Mutating a nanobody against a Streptomyces transcriptional regulator

The target is a winged helix-turn-helix transcriptional regulator from Streptomyces.

Target sequence: MIRMDVAQPPWRRIAAALEQRIADGTYASGSRLPGTVPLSVEFGVAPSTVAKAVQDLKRRGLVTASPGWGTFVV

Starting nanobody, numbered sequentially along the chain: QVQLVESGGGLVQAGGSLRLSCAASGFTSPPKISAWYRQAPGKEREWVAAINRNQDNIKYADSVKGRFTISRDNAKNTVYLQMNSLKPEDTAVYYCYVLDYRLYWGQGTQVTVSA

Modelled complex:
Amino acid sequence: MIRMDVAQPPWRRIAAALEQRIADGTYASGSRLPGTVPLSVEFGVAPSTVAKAVQDLKRRGLVTASPGWGTFVV
Amino acid sequence: QVQLVESGGGLVQAGGSLRLSCAASGFTSPPKISAWYRQAPGKEREWVAAINRNQDNIKYADSVKGRFTISRDNAKNTVYLQMNSLKPEDTAVYYCYVLDYRLYWGQGTQVTVSA
Repeated sequence: MIRMDVAQPPWRRIAAALEQRIADGTYASGSRLPGTVPLSVEFGVAPSTVAKAVQDLKRRGLVTASPGWGTFVV
Repeated sequence: QVQLVESGGGLVQAGGSLRLSCAASGFTSPPKISAWYRQAPGKEREWVAAINRNQDNIKYADSVKGRFTISRDNAKNTVYLQMNSLKPEDTAVYYCYVLDYRLYWGQGTQVTVSA
């Protein structure tokens, strides 16, 4: 189990939250993930922090990028 | 309820091979995403490989690319990790992970690679 304690970079906290939303169906398979800017407003962080979280999800196979069309839940 | 049971761990010499299995029960259909993680002594748990239900989205950590192969048998609801060319650095407890409605973890299986 990944710990969510003190010293966690903000992007890990965001990645964990998005992962949970993917799992529970808040973001359905095949749907487009909200953009970096809306998510940055929601989480109160810079867009680059959200981008890093999304890149982690992409690396782990939970989302896929379609250049020009957005990021989609697998 | 859902259970993930890993098997296939053990002691192997460097250069050898092992195949890990993760049997999943309690799912009504094959899990959406299955993955393997590992945790070496004194290190954080790290992601190793992932495969989706349809087997058309397969990903590996850079440290294992070309040596490990993740696969699944949907009829048996089982996910495998074929580990070839094992190195002492691969020594860890390997955990099965499923993302499907909730996040599920197995109890882990020990892999020890001797020099």

All structures and binding effects here are model predictions, and experiments might show otherwise.

The first step combines p.Ile33Val, p.Asn57Glu and p.Tyr101Leu. In the binder, Ile33 of CDR1 rests on target Leu62, Asn57 of CDR2 hydrogen-bonds to the target's Gly61 backbone, and Tyr101 of CDR3 makes backbone hydrogen bonds with target Ala23 and Asp24 while leaning on the latter. The variant is predicted to bind less tightly than the start, which remains the working design. It has no reliable pose, and the three effects cannot be separated.

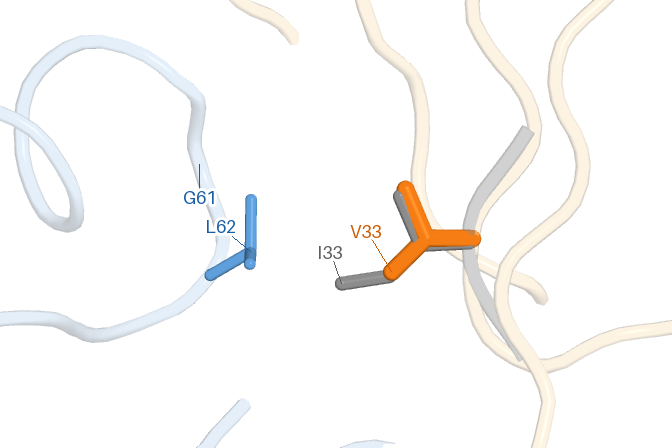
Mutation p.Ile33Val overlaid on the earlier pose near target Gly61 and Leu62, with the old side chain gray, the new one orange and target residues blue. Here and below, any dashes link polar atoms that lie close in one sampled model; some don't hold up in repeat predictions, and the text doesn't count them.

Next, p.Asn57Ile alone replaces the amide that bonds to target Gly61. Following this mutation, modelled binding is stronger, and the variant becomes the working design. Ile57 lies against target Val74, and binder Lys59 now meets target Gly61. A nonpolar contact, together with this shift, seems worth more than the hydrogen bond.

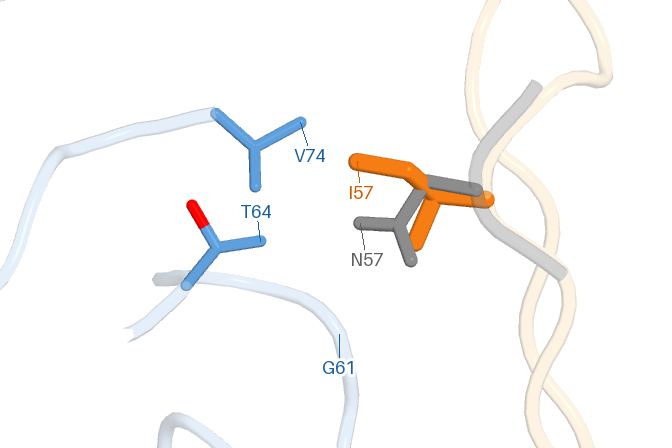
Mutation p.Asn57Ile with target Gly61, Thr64 and Val74.

Then come p.Lys32Arg, p.Ile57Glu and p.Arg102Gly together. Binder Lys32, in CDR1, hydrogen-bonds to target Ser29 and the Ile22 backbone, Ile57 touches target Val74, and Arg102, in CDR3, only grazes target Ala23. The computed outcome is positive, and all three are carried forward. Arg32 bonds to the backbones of target Ile22 and Val74 and rests against Ser29, while Gly102 gains a backbone hydrogen bond with target Ala23. Glu57 just brushes target Thr64, and binder Tyr101 stops leaning on target Asp24. The added hydrogen bonds may explain the gain, but this step cannot apportion credit.

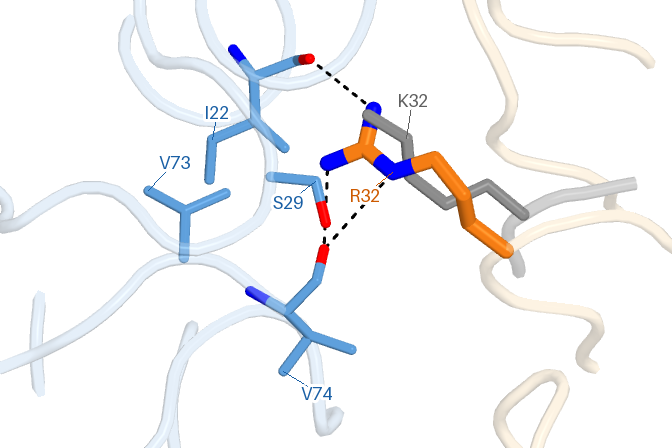
Mutation p.Lys32Arg with target Ile22, Ser29, Val73 and Val74.

Mutation p.Lys59Gln changes the CDR2 lysine lying against target Gly61. The short version is that binding is likely much worse, so the lysine stays. The model cannot place this variant with confidence, a larger effect than that modest contact explains.

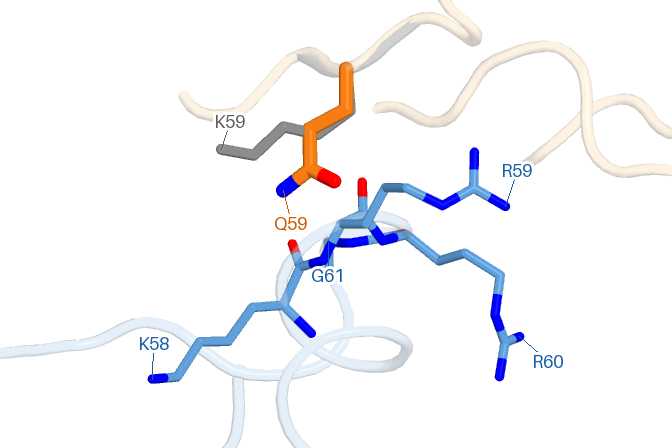
Mutation p.Lys59Gln overlaid on the earlier pose beside target Lys58, Arg59, Arg60 and Gly61.

In CDR3, p.Leu99Met alters a side chain nestled against target Ile22, Ala23 and Leu62. This variant is predicted to bind about as tightly as the working design, which keeps leucine. Methionine touches the same three residues, suggesting that this greasy patch accepts either medium-sized hydrophobic side chain.

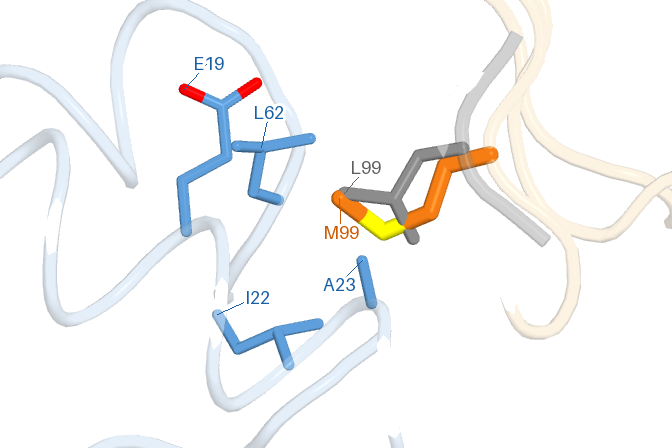
Mutation p.Leu99Met with target Glu19, Ile22, Ala23 and Leu62.

The next step, p.Arg32Lys, exchanges the arginine that bonds to the target's Ile22 and Val74 backbones and touches Ser29. Modelled binding weakens, and arginine is retained. Lys32 hydrogen-bonds only to target Ser29, and binder Ile33 loses its contact with target Val74. Since both side chains are positive, the difference probably lies in the guanidinium group, whose spread of donors can bridge two backbone sites.

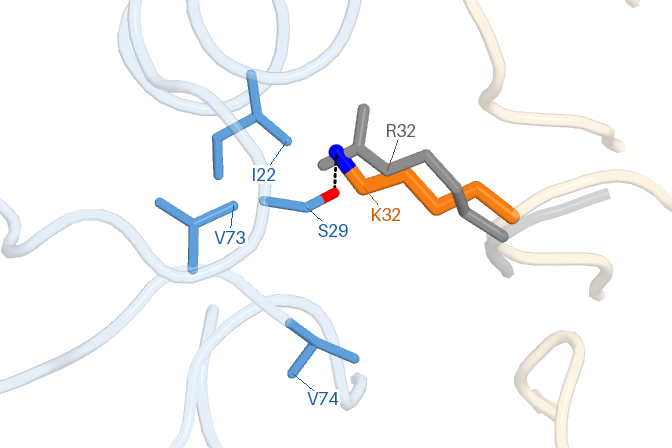
Mutation p.Arg32Lys with target Ile22, Ser29, Val73 and Val74.

Next door, p.Ile33Asp replaces the isoleucine sitting on target Leu62 and Val74. The computed effect is strongly negative, and the mutation is dropped. No dependable pose emerges, plausibly because a short carboxylate gives up hydrophobic contact and is costly to bury against those two side chains.

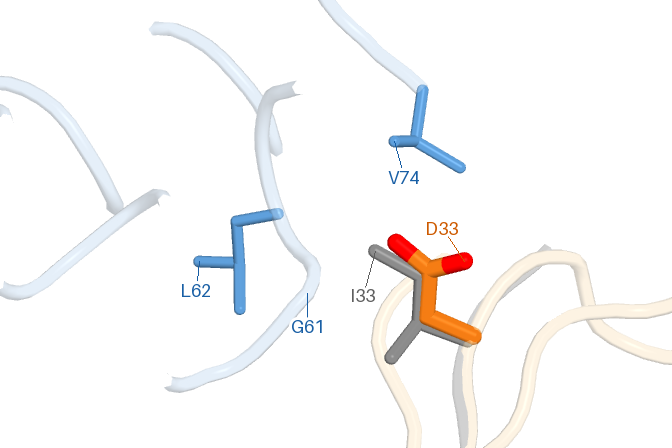
Mutation p.Ile33Asp overlaid on the earlier pose near target Gly61, Leu62 and Val74.

Three CDR3 mutations follow: p.Tyr97Phe, p.Tyr101Trp and p.Gly102Ser. Binder Tyr97 hydrogen-bonds to target Glu19, Tyr101 lightly touches target Ala23, and Gly102 bonds to that alanine through the backbone. Binding is likely far worse, and none is kept. The pose is uncertain. Phenylalanine lacks the hydroxyl to bond with Glu19, but added bulk at the other two positions could also be responsible.

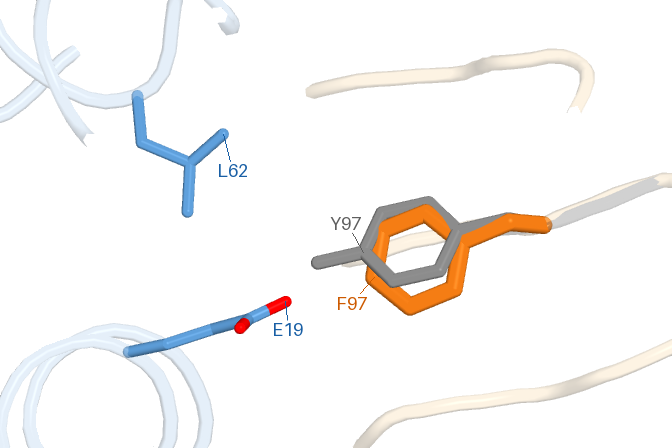
Mutation p.Tyr97Phe overlaid on the earlier pose near target Glu19 and Leu62.

Another step joins p.Arg32Lys, p.Ile33Thr and p.Leu103Ala. These alter the arginine bridging target Ile22 and Val74, the isoleucine on target Leu62 and Val74, and a CDR3 leucine against target Glu19 and Ala23. The variant is predicted to bind far less tightly, leaving the working design unchanged. Its placement is unreliable. Lysine alone was already unfavorable, and the two smaller side chains may compound that by removing nonpolar surface.

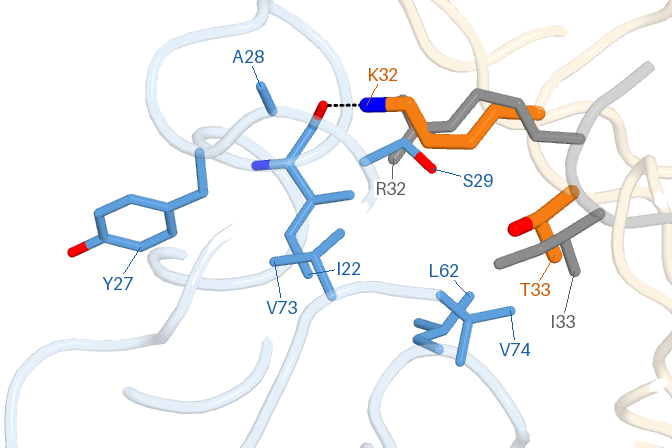
Mutations p.Arg32Lys and p.Ile33Thr with target Ile22, Tyr27, Ala28, Ser29, Leu62, Val73 and Val74.

With p.Arg32Val, a small branched residue replaces the arginine reaching the target's Ile22 and Val74 backbones. Modelled binding becomes much weaker, and valine is discarded. The model settles on no trustworthy arrangement, presumably because valine has neither the reach nor the side-chain donors for those bonds.

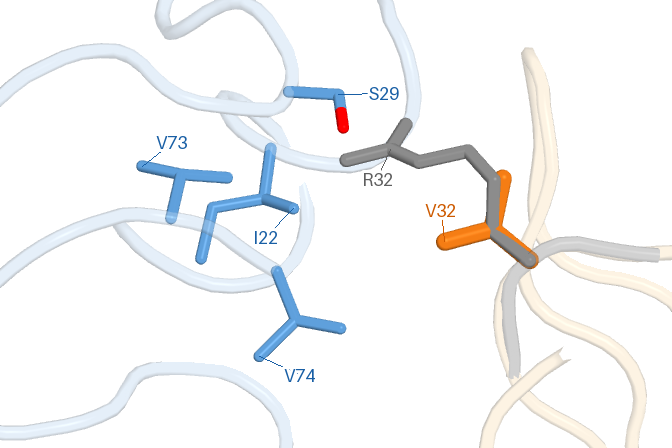
Mutation p.Arg32Val overlaid on the earlier pose near target Ile22, Ser29, Val73 and Val74.

Mutation p.Arg32Trp puts a large aromatic in place of the same bridging arginine. The computed outcome is sharply negative, so Arg32 remains. Again the pose is unresolved. Size is apparently not enough, as a rigid indole with one donor is unlikely to reproduce the guanidinium's bonds.

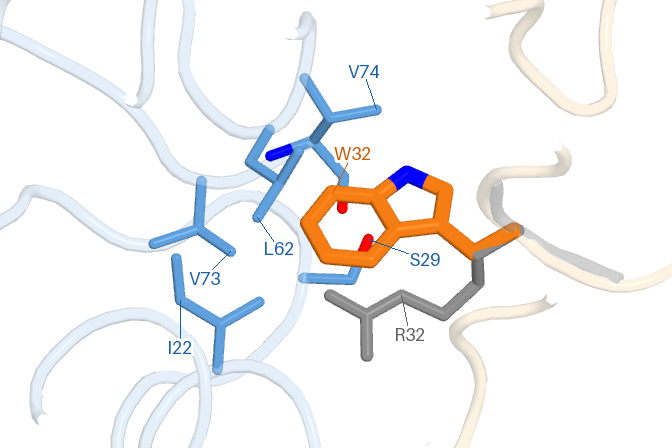
Mutation p.Arg32Trp overlaid on the earlier pose near target Ile22, Ser29, Leu62, Val73 and Val74.

Back in CDR2, p.Lys59Glu reverses the charge of the binder residue touching target Gly61. In short, much worse binding is expected, and glutamate is not adopted. There is no convincing pose. With target Lys58, Arg59 and Arg60 nearby, an acid might have seemed attractive, so simple charge matching does not explain this result.

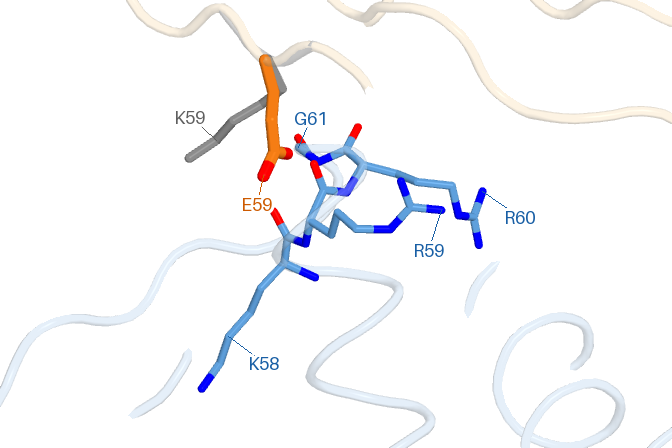
Mutation p.Lys59Glu overlaid on the earlier pose beside target Lys58, Arg59, Arg60 and Gly61.

Then p.Lys59Tyr offers target Gly61 a ring in place of the binder's lysine. This variant is predicted to bind much less tightly and is set aside. It too cannot be docked reliably. Amide, acid and aromatic replacements all fare badly, hinting that lysine's flexible length or its charge matters, though the contacts do not show how.

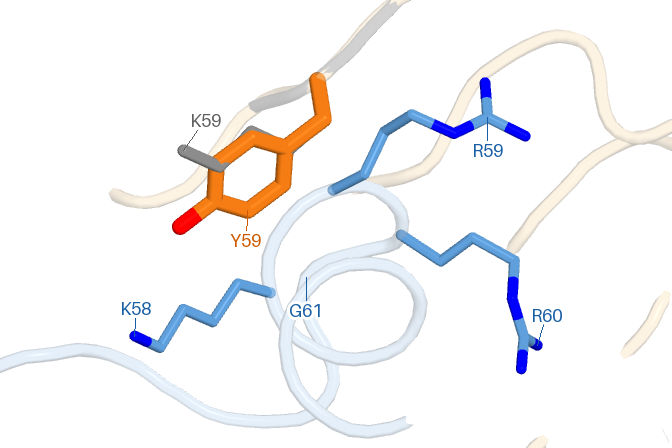
Mutation p.Lys59Tyr overlaid on the earlier pose beside target Lys58, Arg59, Arg60 and Gly61.

In CDR1, p.Ile33Tyr enlarges the residue resting on target Leu62 and Val74. Following this mutation, modelled binding is stronger, and the variant becomes the working design. Tyr33 keeps both contacts, extends to target Arg60 and Gly61, and hydrogen-bonds to the Arg60 backbone. Binder Leu99 loses target Leu62, and binder Leu103 loses target Glu19. The ring's wider coverage and the hydroxyl's anchor probably outweigh those losses, consistent with the poor showing of every variant carrying a smaller residue here.

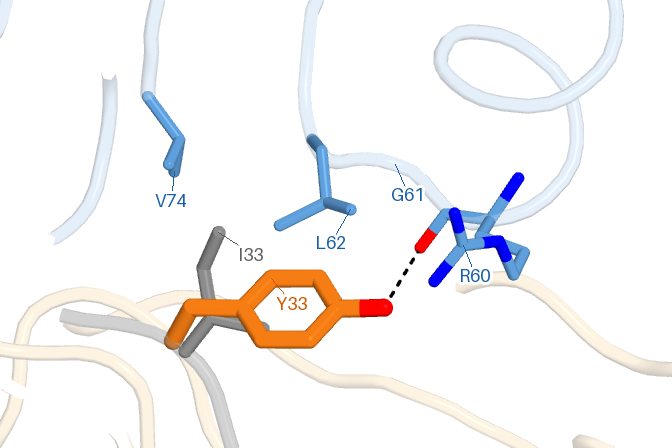
Mutation p.Ile33Tyr with target Arg60, Gly61, Leu62 and Val74.

Mutation p.Tyr97His changes the CDR3 tyrosine that hydrogen-bonds to target Glu19. The computed effect is strongly negative, and tyrosine stays. No clear binding mode is found. Histidine can donate a hydrogen bond but may be too short here, which would fit with the phenylalanine variant if what matters is a donor at tyrosine's reach.

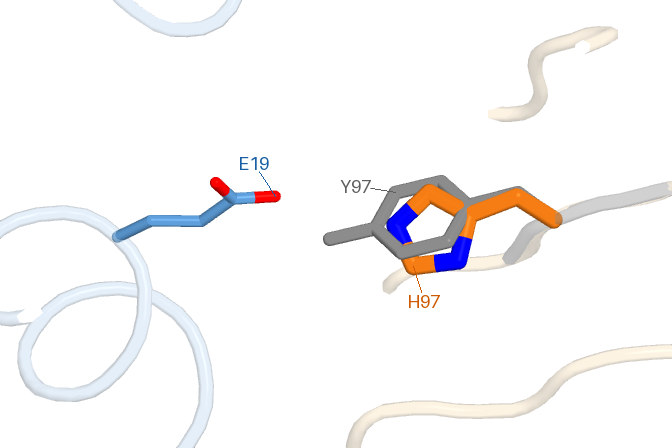
Mutation p.Tyr97His overlaid on the earlier pose near target Glu19.

Now with Tyr33 alongside, p.Arg32Lys again replaces the arginine bonded to the target's Ile22 and Val74 backbones. Binding is likely far worse, and arginine is kept. Lys32 once more bonds only to target Ser29, and a new contact between binder Glu57 and target Val74 evidently does not compensate for the lost bridge.

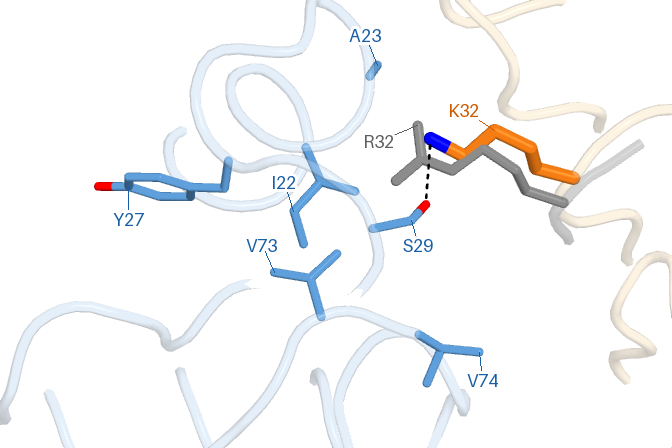
Mutation p.Arg32Lys with target Ile22, Ala23, Tyr27, Ser29, Val73 and Val74.

The best design overall carries p.Lys32Arg, p.Ile33Tyr, p.Asn57Glu and p.Arg102Gly. It is predicted to bind far better than the start, with a confidently modelled interface.

Final sequence: QVQLVESGGGLVQAGGSLRLSCAASGFTSPPRYSAWYRQAPGKEREWVAAINRNQDEIKYADSVKGRFTISRDNAKNTVYLQMNSLKPEDTAVYYCYVLDYGLYWGQGTQVTVSA

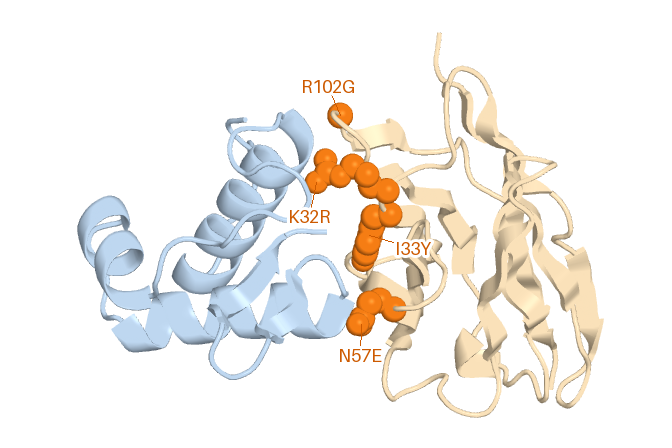
The whole final complex, with the target pale blue, the binder pale orange and side chains that differ from the start as orange spheres.

Against this target, the predictions favor a binder that hydrogen-bonds to exposed backbone and covers the nonpolar surface beside it. They favor arginine at binder position 32, bridging target Ile22 and Val74, and tyrosine at 33, covering target Leu62 and Val74 while bonding to Arg60. They also favor lysine at binder position 59 against target Gly61, tyrosine at 97 for target Glu19, and a medium-sized hydrophobic residue at 99.

Binder Tyr101 and Gly102 hold target Ala23 through backbone bonds, with Leu103 alongside, though none was mutated alone, and Glu57 has no demonstrated benefit of its own. In the framework, Tyr37 bonds to target Arg60, Glu44 forms a salt bridge with target Arg12, and Trp47 lies against target Arg59 and Arg60, but these positions were never varied. On the binder, the predictions argue against lysine, valine or tryptophan at 32, small polar or acidic residues at 33, glutamine, glutamate or tyrosine at 59, and giving up the tyrosine at 97.